# An antibody Fv against a serine/threonine protein kinase

Target, a serine/threonine protein kinase or possibly one domain of it: MNYQKYGIDPAFVERIKMKMKNPQTKERVKQILEGATKADLQNRPKVAKLLGKISVVLGENLTAVQKNQIIDFVIAQKIDPGNTFHLIKLWGMFR

Starting Fv: VH: EVQLVESGGGLVQPGGSLRLSCAASGFTLDGSFVHWVRQAPGKGLEWVAKIDTVLDYKYYADSVKGRFTISADTSKNTAYLQMNSLRAEDTAVYYCSRWSYVGDDRINNYWGQGTLVTVSS VL: DIQMTQSPSSLSASVGDRVTITCRASQDIDEALAWYQQKPGKAPKLLIYSADILESGVPSRFSGSRSGTDFTLTISSLQPEDFATYYCQQLLYRGPSTFGQGTKVEIK

This is the structural model for those sequences.
Amino acid sequence: MNYQKYGIDPAFVERIKMKMKNPQTKERVKQILEGATKADLQNRPKVAKLLGKISVVLGENLTAVQKNQIIDFVIAQKIDPGNTFHLIKLWGMFR
Amino acid sequence: EVQLVESGGGLVQPGGSLRLSCAASGFTLDGSFVHWVRQAPGKGLEWVAKIDTVLDYKYYADSVKGRFTISADTSKNTAYLQMNSLRAEDTAVYYCSRWSYVGDDRINNYWGQGTLVTVSS
Amino acid sequence: DIQMTQSPSSLSASVGDRVTITCRASQDIDEALAWYQQKPGKAPKLLIYSADILESGVPSRFSGSRSGTDFTLTISSLQPEDFATYYCQQLLYRGPSTFGQGTKVEIK
């Protein structure tokens, strides 16, 4: 819902959710996200680097448009990964 | 109607094991955070464990690390607390508590009714 | 681990009084804090999350505020149904999500 305002395709989101059911894939994504800070998630180059690493793990070839849409979404959410309430909302958007 | 129902409490001897269940109805646990919180008779709330059901990160109170394991089976819409090597100081009412998104930038928190665990010779 | 120091441990008040309960975090938790009400024999009930957001169905006489690591729950005009024990909880994502020791609000 909120992510669709950024042009992110619901079919893409559902495909990612299915890939994340694989335990090895989930663990690799968790390792990439380990230690990410609020400041990192407000920094476009750092978000782009994280997205690049995650896209390789997921086997997703993102276009430049898709990358910018996802980065814009992440920046706009002002995510603090140390704040449980932020993560609850984030996960619920993708449910 | 939204419910969380704990079960699996009872009387157990020191060193024993119990498995607590937290069954959700009226909503899905997928995408939720689930906490186990306990309260000894006449005492305050003590946080025990939590799980992020999306990324499967798990955290434990120091007092239970290595003895308790939290898990969730989203296909059964149920969270669990496996309690091993139980001690008298683990005697408490055990609650499950759940945080989830409900839309419109709002979140909710629900609690079960609690299940009593008594660890006594 | 983050300690949540809640004060007072108990207080006596009359219906209509303004009641203030505080929690201090031992380190920065930003706004990752919730307040709960618990009546004897019952599970806790959420009042406030994210330091100052009122849960749906909670009366507007309850409010929360933050100044740095100091958090306050205020009941603007105490009602008979507000005599209970109140807890704060810090909800940082990593590590324990510790509670304060509780504040019992009793009728004077």

The site had two parts. One ran from target Lys26 and Lys30 to Glu34. The other began in a loop at Asp80, continued through a helix bearing Phe85, Leu87, Ile88, Lys89 and Trp91, and ended at Arg95.

HC and LC mark the antibody's heavy and light chains, each numbered sequentially; other residues belong to the target. Each mutant was made from and compared with the best design so far, the template. All structures and binding changes here were computed, not measured.

## The CDR3 loops and HC position 52

LC Y93F ranked far worse than the starting design. In CDR-L3, LC Tyr93 had rested against Gly82 and Leu87 while hydrogen bonding to Thr84 and, backbone to backbone, to Gly82. Phenylalanine lacks only the hydroxyl, yet the mutant could not be placed reliably on the target, and the old contacts did not explain why.

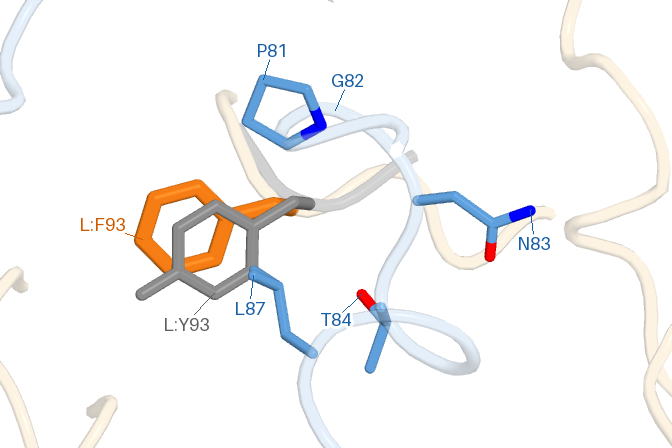
LC Y93F near target Gly82, Thr84 and Leu87, with the old side chain gray, the new one orange and target residues blue. Throughout, dashed lines are the polar contacts of just the one model drawn; the text follows the consensus of the predictions, so the two can differ.

The pair HC D52H and Y101I was predicted to impair binding severely. HC Asp52 in CDR-H2 had hydrogen bonded to Trp91, and HC Tyr101 in CDR-H3 had covered Ile88, Lys89 and Gly92. No dependable binding mode emerged, so neither the bulkier histidine nor the shorter, branched isoleucine could be singled out.

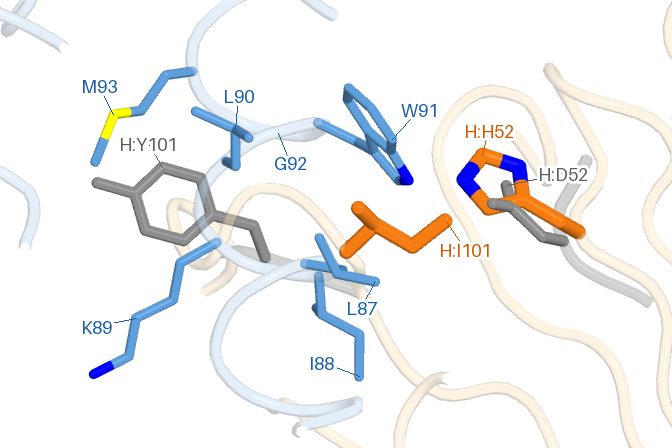
HC D52H and Y101I laid onto the template's pose, near target Ile88, Lys89, Trp91 and Gly92.

With HC V102T, the modelled interface deteriorated sharply. This CDR-H3 valine had made no persistent target contact, yet exchanging a methyl for a hydroxyl left the docking uncertain. An effect on loop shape was possible, but the contacts offered no explanation.

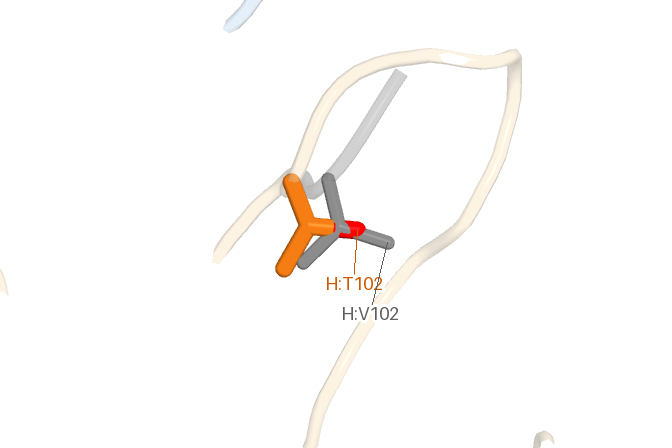
HC V102T, with no target residue close enough to be drawn.

## The heavy-chain loops from Lys30 to Arg95

HC G31L with Y57F ranked better and became the template. In CDR-H1, HC Gly31 had only grazed Trp91; leucine packed against Trp91 and Arg95 and added a backbone hydrogen bond to Arg95. In CDR-H2, HC Tyr57 had lain against Lys30 and hydrogen bonded to its backbone and to Glu34. Phenylalanine gave up those bonds but packed against both residues.

The surrounding loop adjusted: the backbone hydrogen bond to Lys26 passed from HC Val54 to HC Thr53, and HC Leu55 moved from Lys30 to Leu33. Added nonpolar contact may have outweighed the lost bonds, although neither replacement was tested alone.

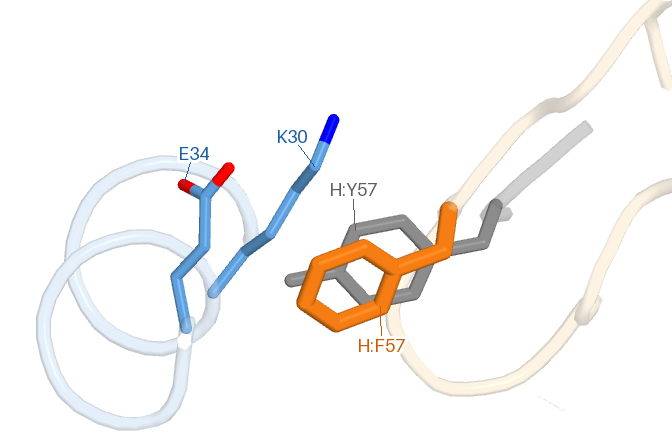
HC Y57F beside target Lys30 and Glu34.

HC F57W was inferior by the score. The larger ring kept the contacts with Lys30 and Glu34 and also reached Leu33. Elsewhere, HC Tyr101 gained a backbone hydrogen bond to Arg95, but HC Asp30 lost its salt bridge to that arginine and HC Leu31 left Trp91. The extra bulk may have shifted the antibody at CDR-H1's expense.

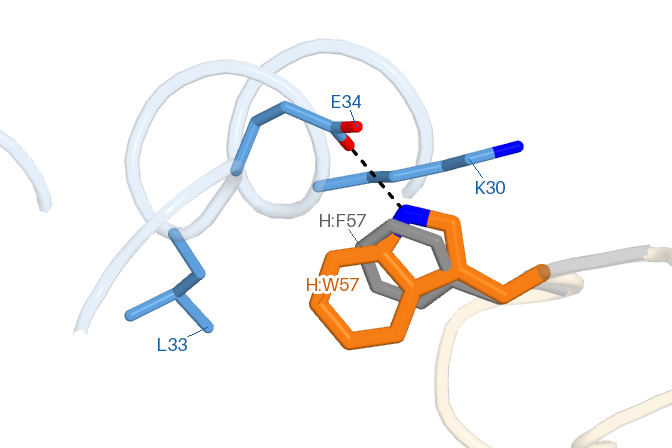
HC F57W among target Lys30, Leu33 and Glu34.

Combining HC L55T and Y101M was predicted to impair binding greatly. HC Leu55 had touched Leu33 and Trp91, while HC Tyr101 had spanned Ile88, Lys89 and Gly92. The mutant had no trustworthy placement. Threonine offers less hydrophobic reach and methionine more flexibility, but their effects could not be separated.

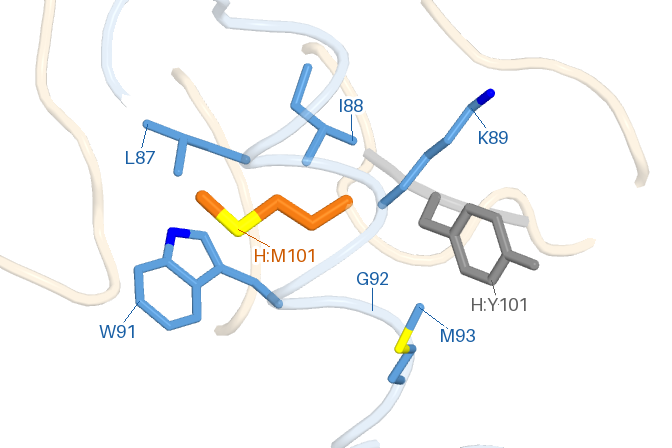
HC Y101M laid onto the template's pose, near target Ile88, Lys89 and Gly92.

## The helix face around Phe85 and Ile88

A mutant carrying HC T53G, HC W99L and LC L33G ranked much worse. HC Trp99 in CDR-H3 had covered both Phe85 and Ile88, whereas leucine reached only Ile88. Glycine at HC 53 lost the backbone hydrogen bond to Lys26, and LC 33 in CDR-L1 stayed marginal to Phe85. HC Asp30 and Leu31 also lost their polar links to Arg95, though new backbone bonds formed elsewhere. Reduced hydrophobic cover and two flexible glycines were both plausible causes.

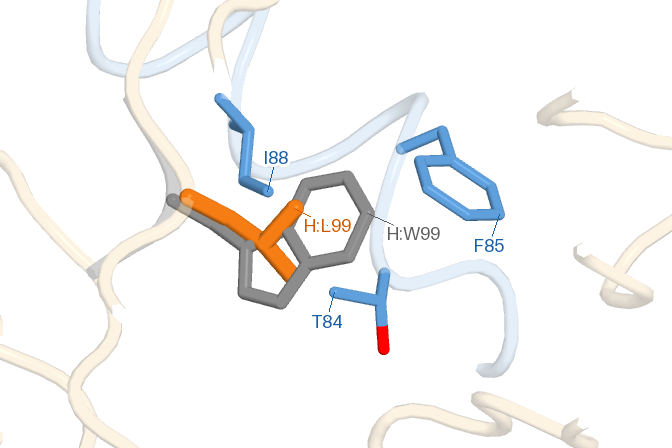
HC W99L beside target Thr84, Phe85 and Ile88.

The modelled interface also deteriorated greatly with HC L55D, Y101F and D105Y. Aspartate at HC 55 traded packing on Leu33 and Trp91 for a salt bridge to Lys30. HC Phe101 kept the tyrosine's partners, while HC 105 in CDR-H3 exchanged a salt bridge to Lys89 for contact with Met1. Backbone bonds to Lys26 and Arg95 disappeared too. The new charge pairs, including LC Asp30 with Lys38, apparently did not repay these losses.

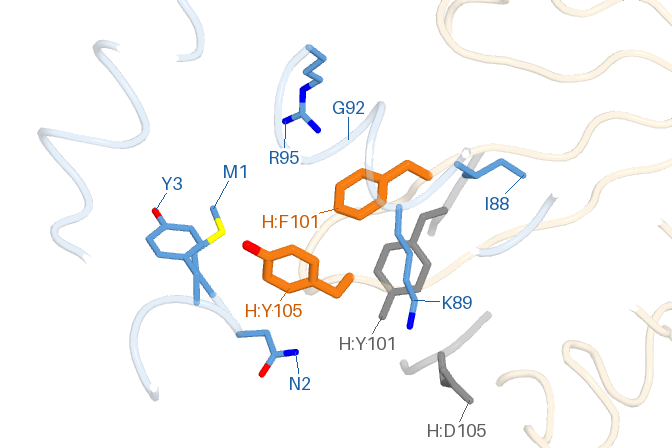
HC Y101F and D105Y near target Met1, Ile88, Lys89 and Gly92.

On its own, HC Y101L was far inferior by the score. Leucine still packed against Ile88 and Lys89 but no longer reached Gly92. In this template, the shorter side chain may have left a gap that nothing else made up for.

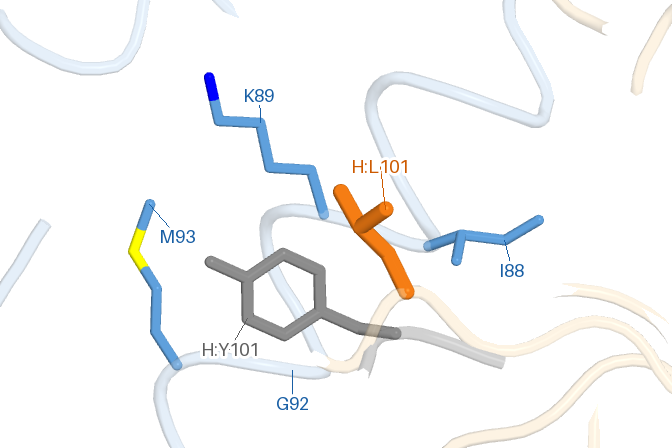
HC Y101L next to target Ile88, Lys89 and Gly92.

HC Y101L together with HC F33I and LC A32V was predicted to improve binding, and all three entered the template. HC Leu101 again missed Gly92, but now touched Phe85 as well as Ile88 and Lys89. In CDR-H1, HC Ile33 kept Ile88 and Trp91 while giving up the phenylalanine's contacts with Thr84 and Leu87. In CDR-L1, valine packed against Asn83 and Phe85, which LC Ala32 had only brushed.

HC Asp52 also settled against Trp91, and HC Leu55 against Val29 and Lys30. The same leucine at HC 101 thus had opposite outcomes in different company. Perhaps one or both of the accompanying replacements let the helix seat differently.

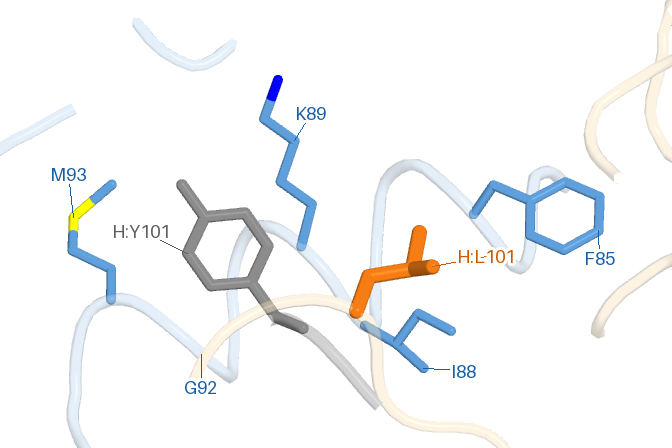
HC Y101L with target Phe85, Ile88, Lys89 and Gly92.

## CDR-H2 and the light-chain loops

HC L55D paired with D56Q ranked far worse. HC Leu55 had rested on Val29 and Lys30, and HC Asp56 on Lys26; the mutant yielded no reliable complex. Removing hydrophobic contact, or the negative charge beside Lys26, could have contributed. Every polar replacement at HC 55 fared badly, but each came with other changes.

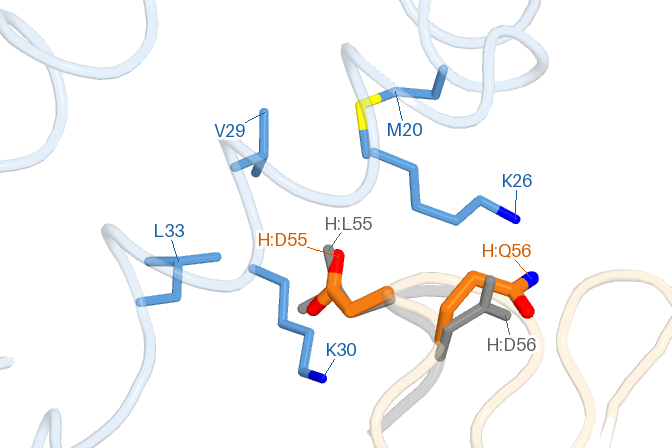
HC L55D and D56Q laid onto the template's pose, near target Lys26, Val29 and Lys30.

Made on the current template, LC Y93F was superior by the score and was carried forward. Phenylalanine kept the hydrogen bonds to Gly82 and Thr84 and the packing on Gly82, Leu87 and Trp91. Packing on Thr84 was lost, as was a backbone bond between HC Asp30 and Arg95, so the contacts did not explain the gain.

The ring now reached Trp91, which the starting tyrosine had not. A more hydrophobic setting might have made the hydroxyl costly here, whereas removing it from the starting design had been heavily penalized.

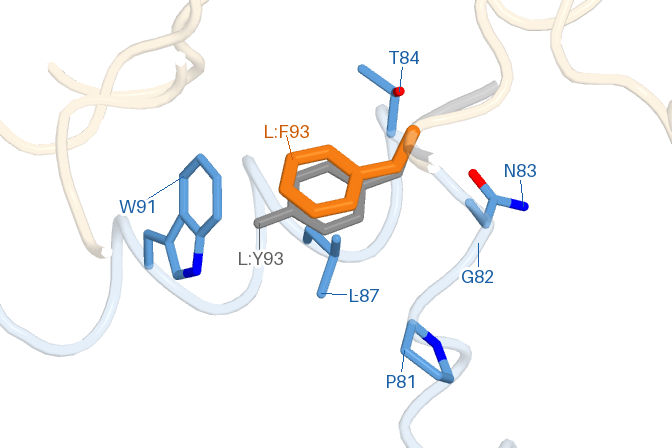
LC Y93F against target Gly82, Thr84, Leu87 and Trp91.

LC L33F left predicted binding essentially unchanged and was not kept. Like leucine, phenylalanine scarcely reached Phe85, although LC Val32 and Phe93 picked up contact with Thr84. This position probably contributed little to the interface directly.

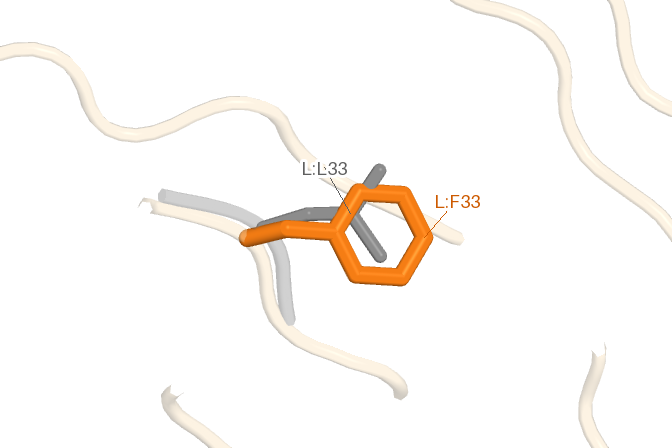
LC L33F, with no target residue near enough to be shown.

With HC I33Y and D52S, the modelled interface deteriorated markedly. Tyrosine touched Thr84 instead of the isoleucine's partners, Ile88 and Trp91, and serine lost the aspartate's contact with Trp91. Both positions therefore let go of that tryptophan, a likely reason for the decline. Ring size alone was a doubtful explanation, since the original HC Phe33 had reached both Ile88 and Trp91.

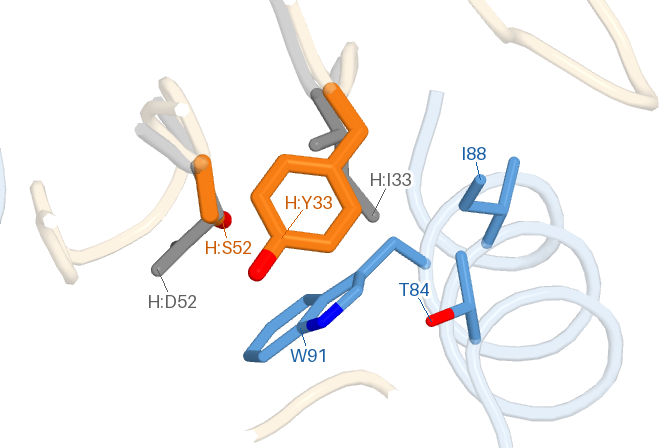
HC I33Y and D52S around target Thr84, Ile88 and Trp91.

The combination of HC F57Y, LC D30S and LC L91N ranked worse. Tyrosine regained its hydrogen bond to the Lys30 backbone but lost contact with Glu34. Serine in CDR-L1 removed a like-charge pairing with Asp80 and made no lasting contact. Asparagine in CDR-L3 kept the backbone bond to Thr84 but lost the leucine's packing on Phe85. The lost packing may have outweighed any electrostatic relief.

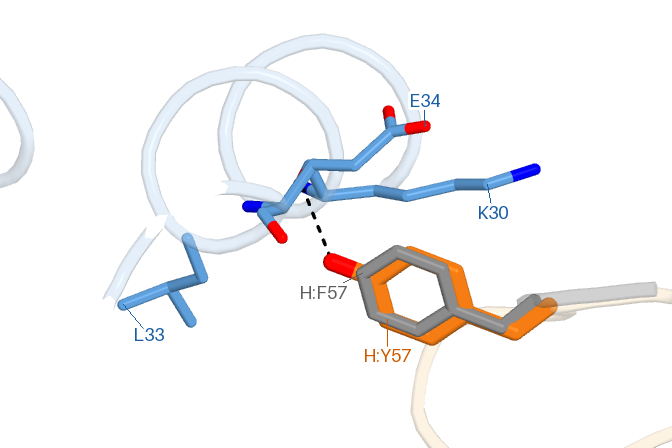
HC F57Y beside target Lys30, Leu33 and Glu34.

## The whole interface

The best design carried HC G31L, F33I, Y57F and Y101L with LC A32V and Y93F. It ranked far better than the start, and its interface was predicted with confidence.

Final Fv: VH: EVQLVESGGGLVQPGGSLRLSCAASGFTLDLSIVHWVRQAPGKGLEWVAKIDTVLDFKYYADSVKGRFTISADTSKNTAYLQMNSLRAEDTAVYYCSRWSLVGDDRINNYWGQGTLVTVSS VL: DIQMTQSPSSLSASVGDRVTITCRASQDIDEVLAWYQQKPGKAPKLLIYSADILESGVPSRFSGSRSGTDFTLTISSLQPEDFATYYCQQLLFRGPSTFGQGTKVEIK

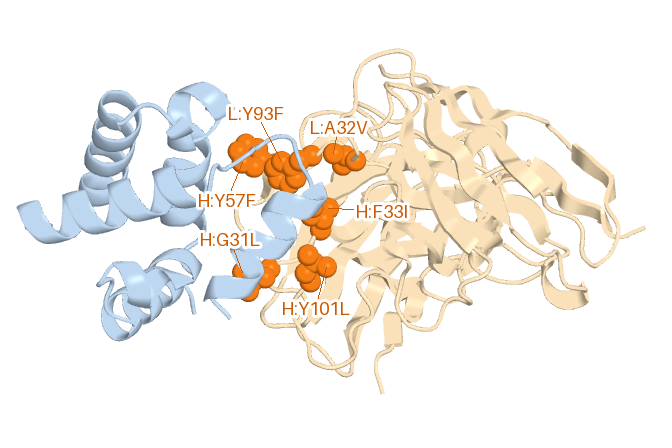
The final complex, with the target pale blue, the antibody pale orange and side chains that differ from the start as orange spheres.

The predictions favored broad hydrophobic cover of Phe85, Ile88 and Trp91. HC Trp99, Ile33 and Leu101 enclosed Ile88, while HC Trp99 and LC Val32, Tyr49 and Leu91 covered Phe85. HC Leu31, Ile33, Asp52 and Val54 surrounded Trp91, joined by LC Phe93. On the other helix, the preferred arrangement was leucine at HC 55 and phenylalanine at HC 57, lying along Val29, Lys30 and Glu34. Polar anchors completed the fit: HC Asp30 paired with Arg95, and backbone hydrogen bonds held Lys26, Gly82 and Thr84.

The predictions disfavored tryptophan at HC 57, threonine at HC 102, and combinations that shrank HC Trp99 or put polar residues at HC 52, HC 55 or LC 91 in place of the existing side chains. Leucine at HC 101 and phenylalanine at LC 93 were favored only once other positions had changed, so both should be judged together with their surroundings.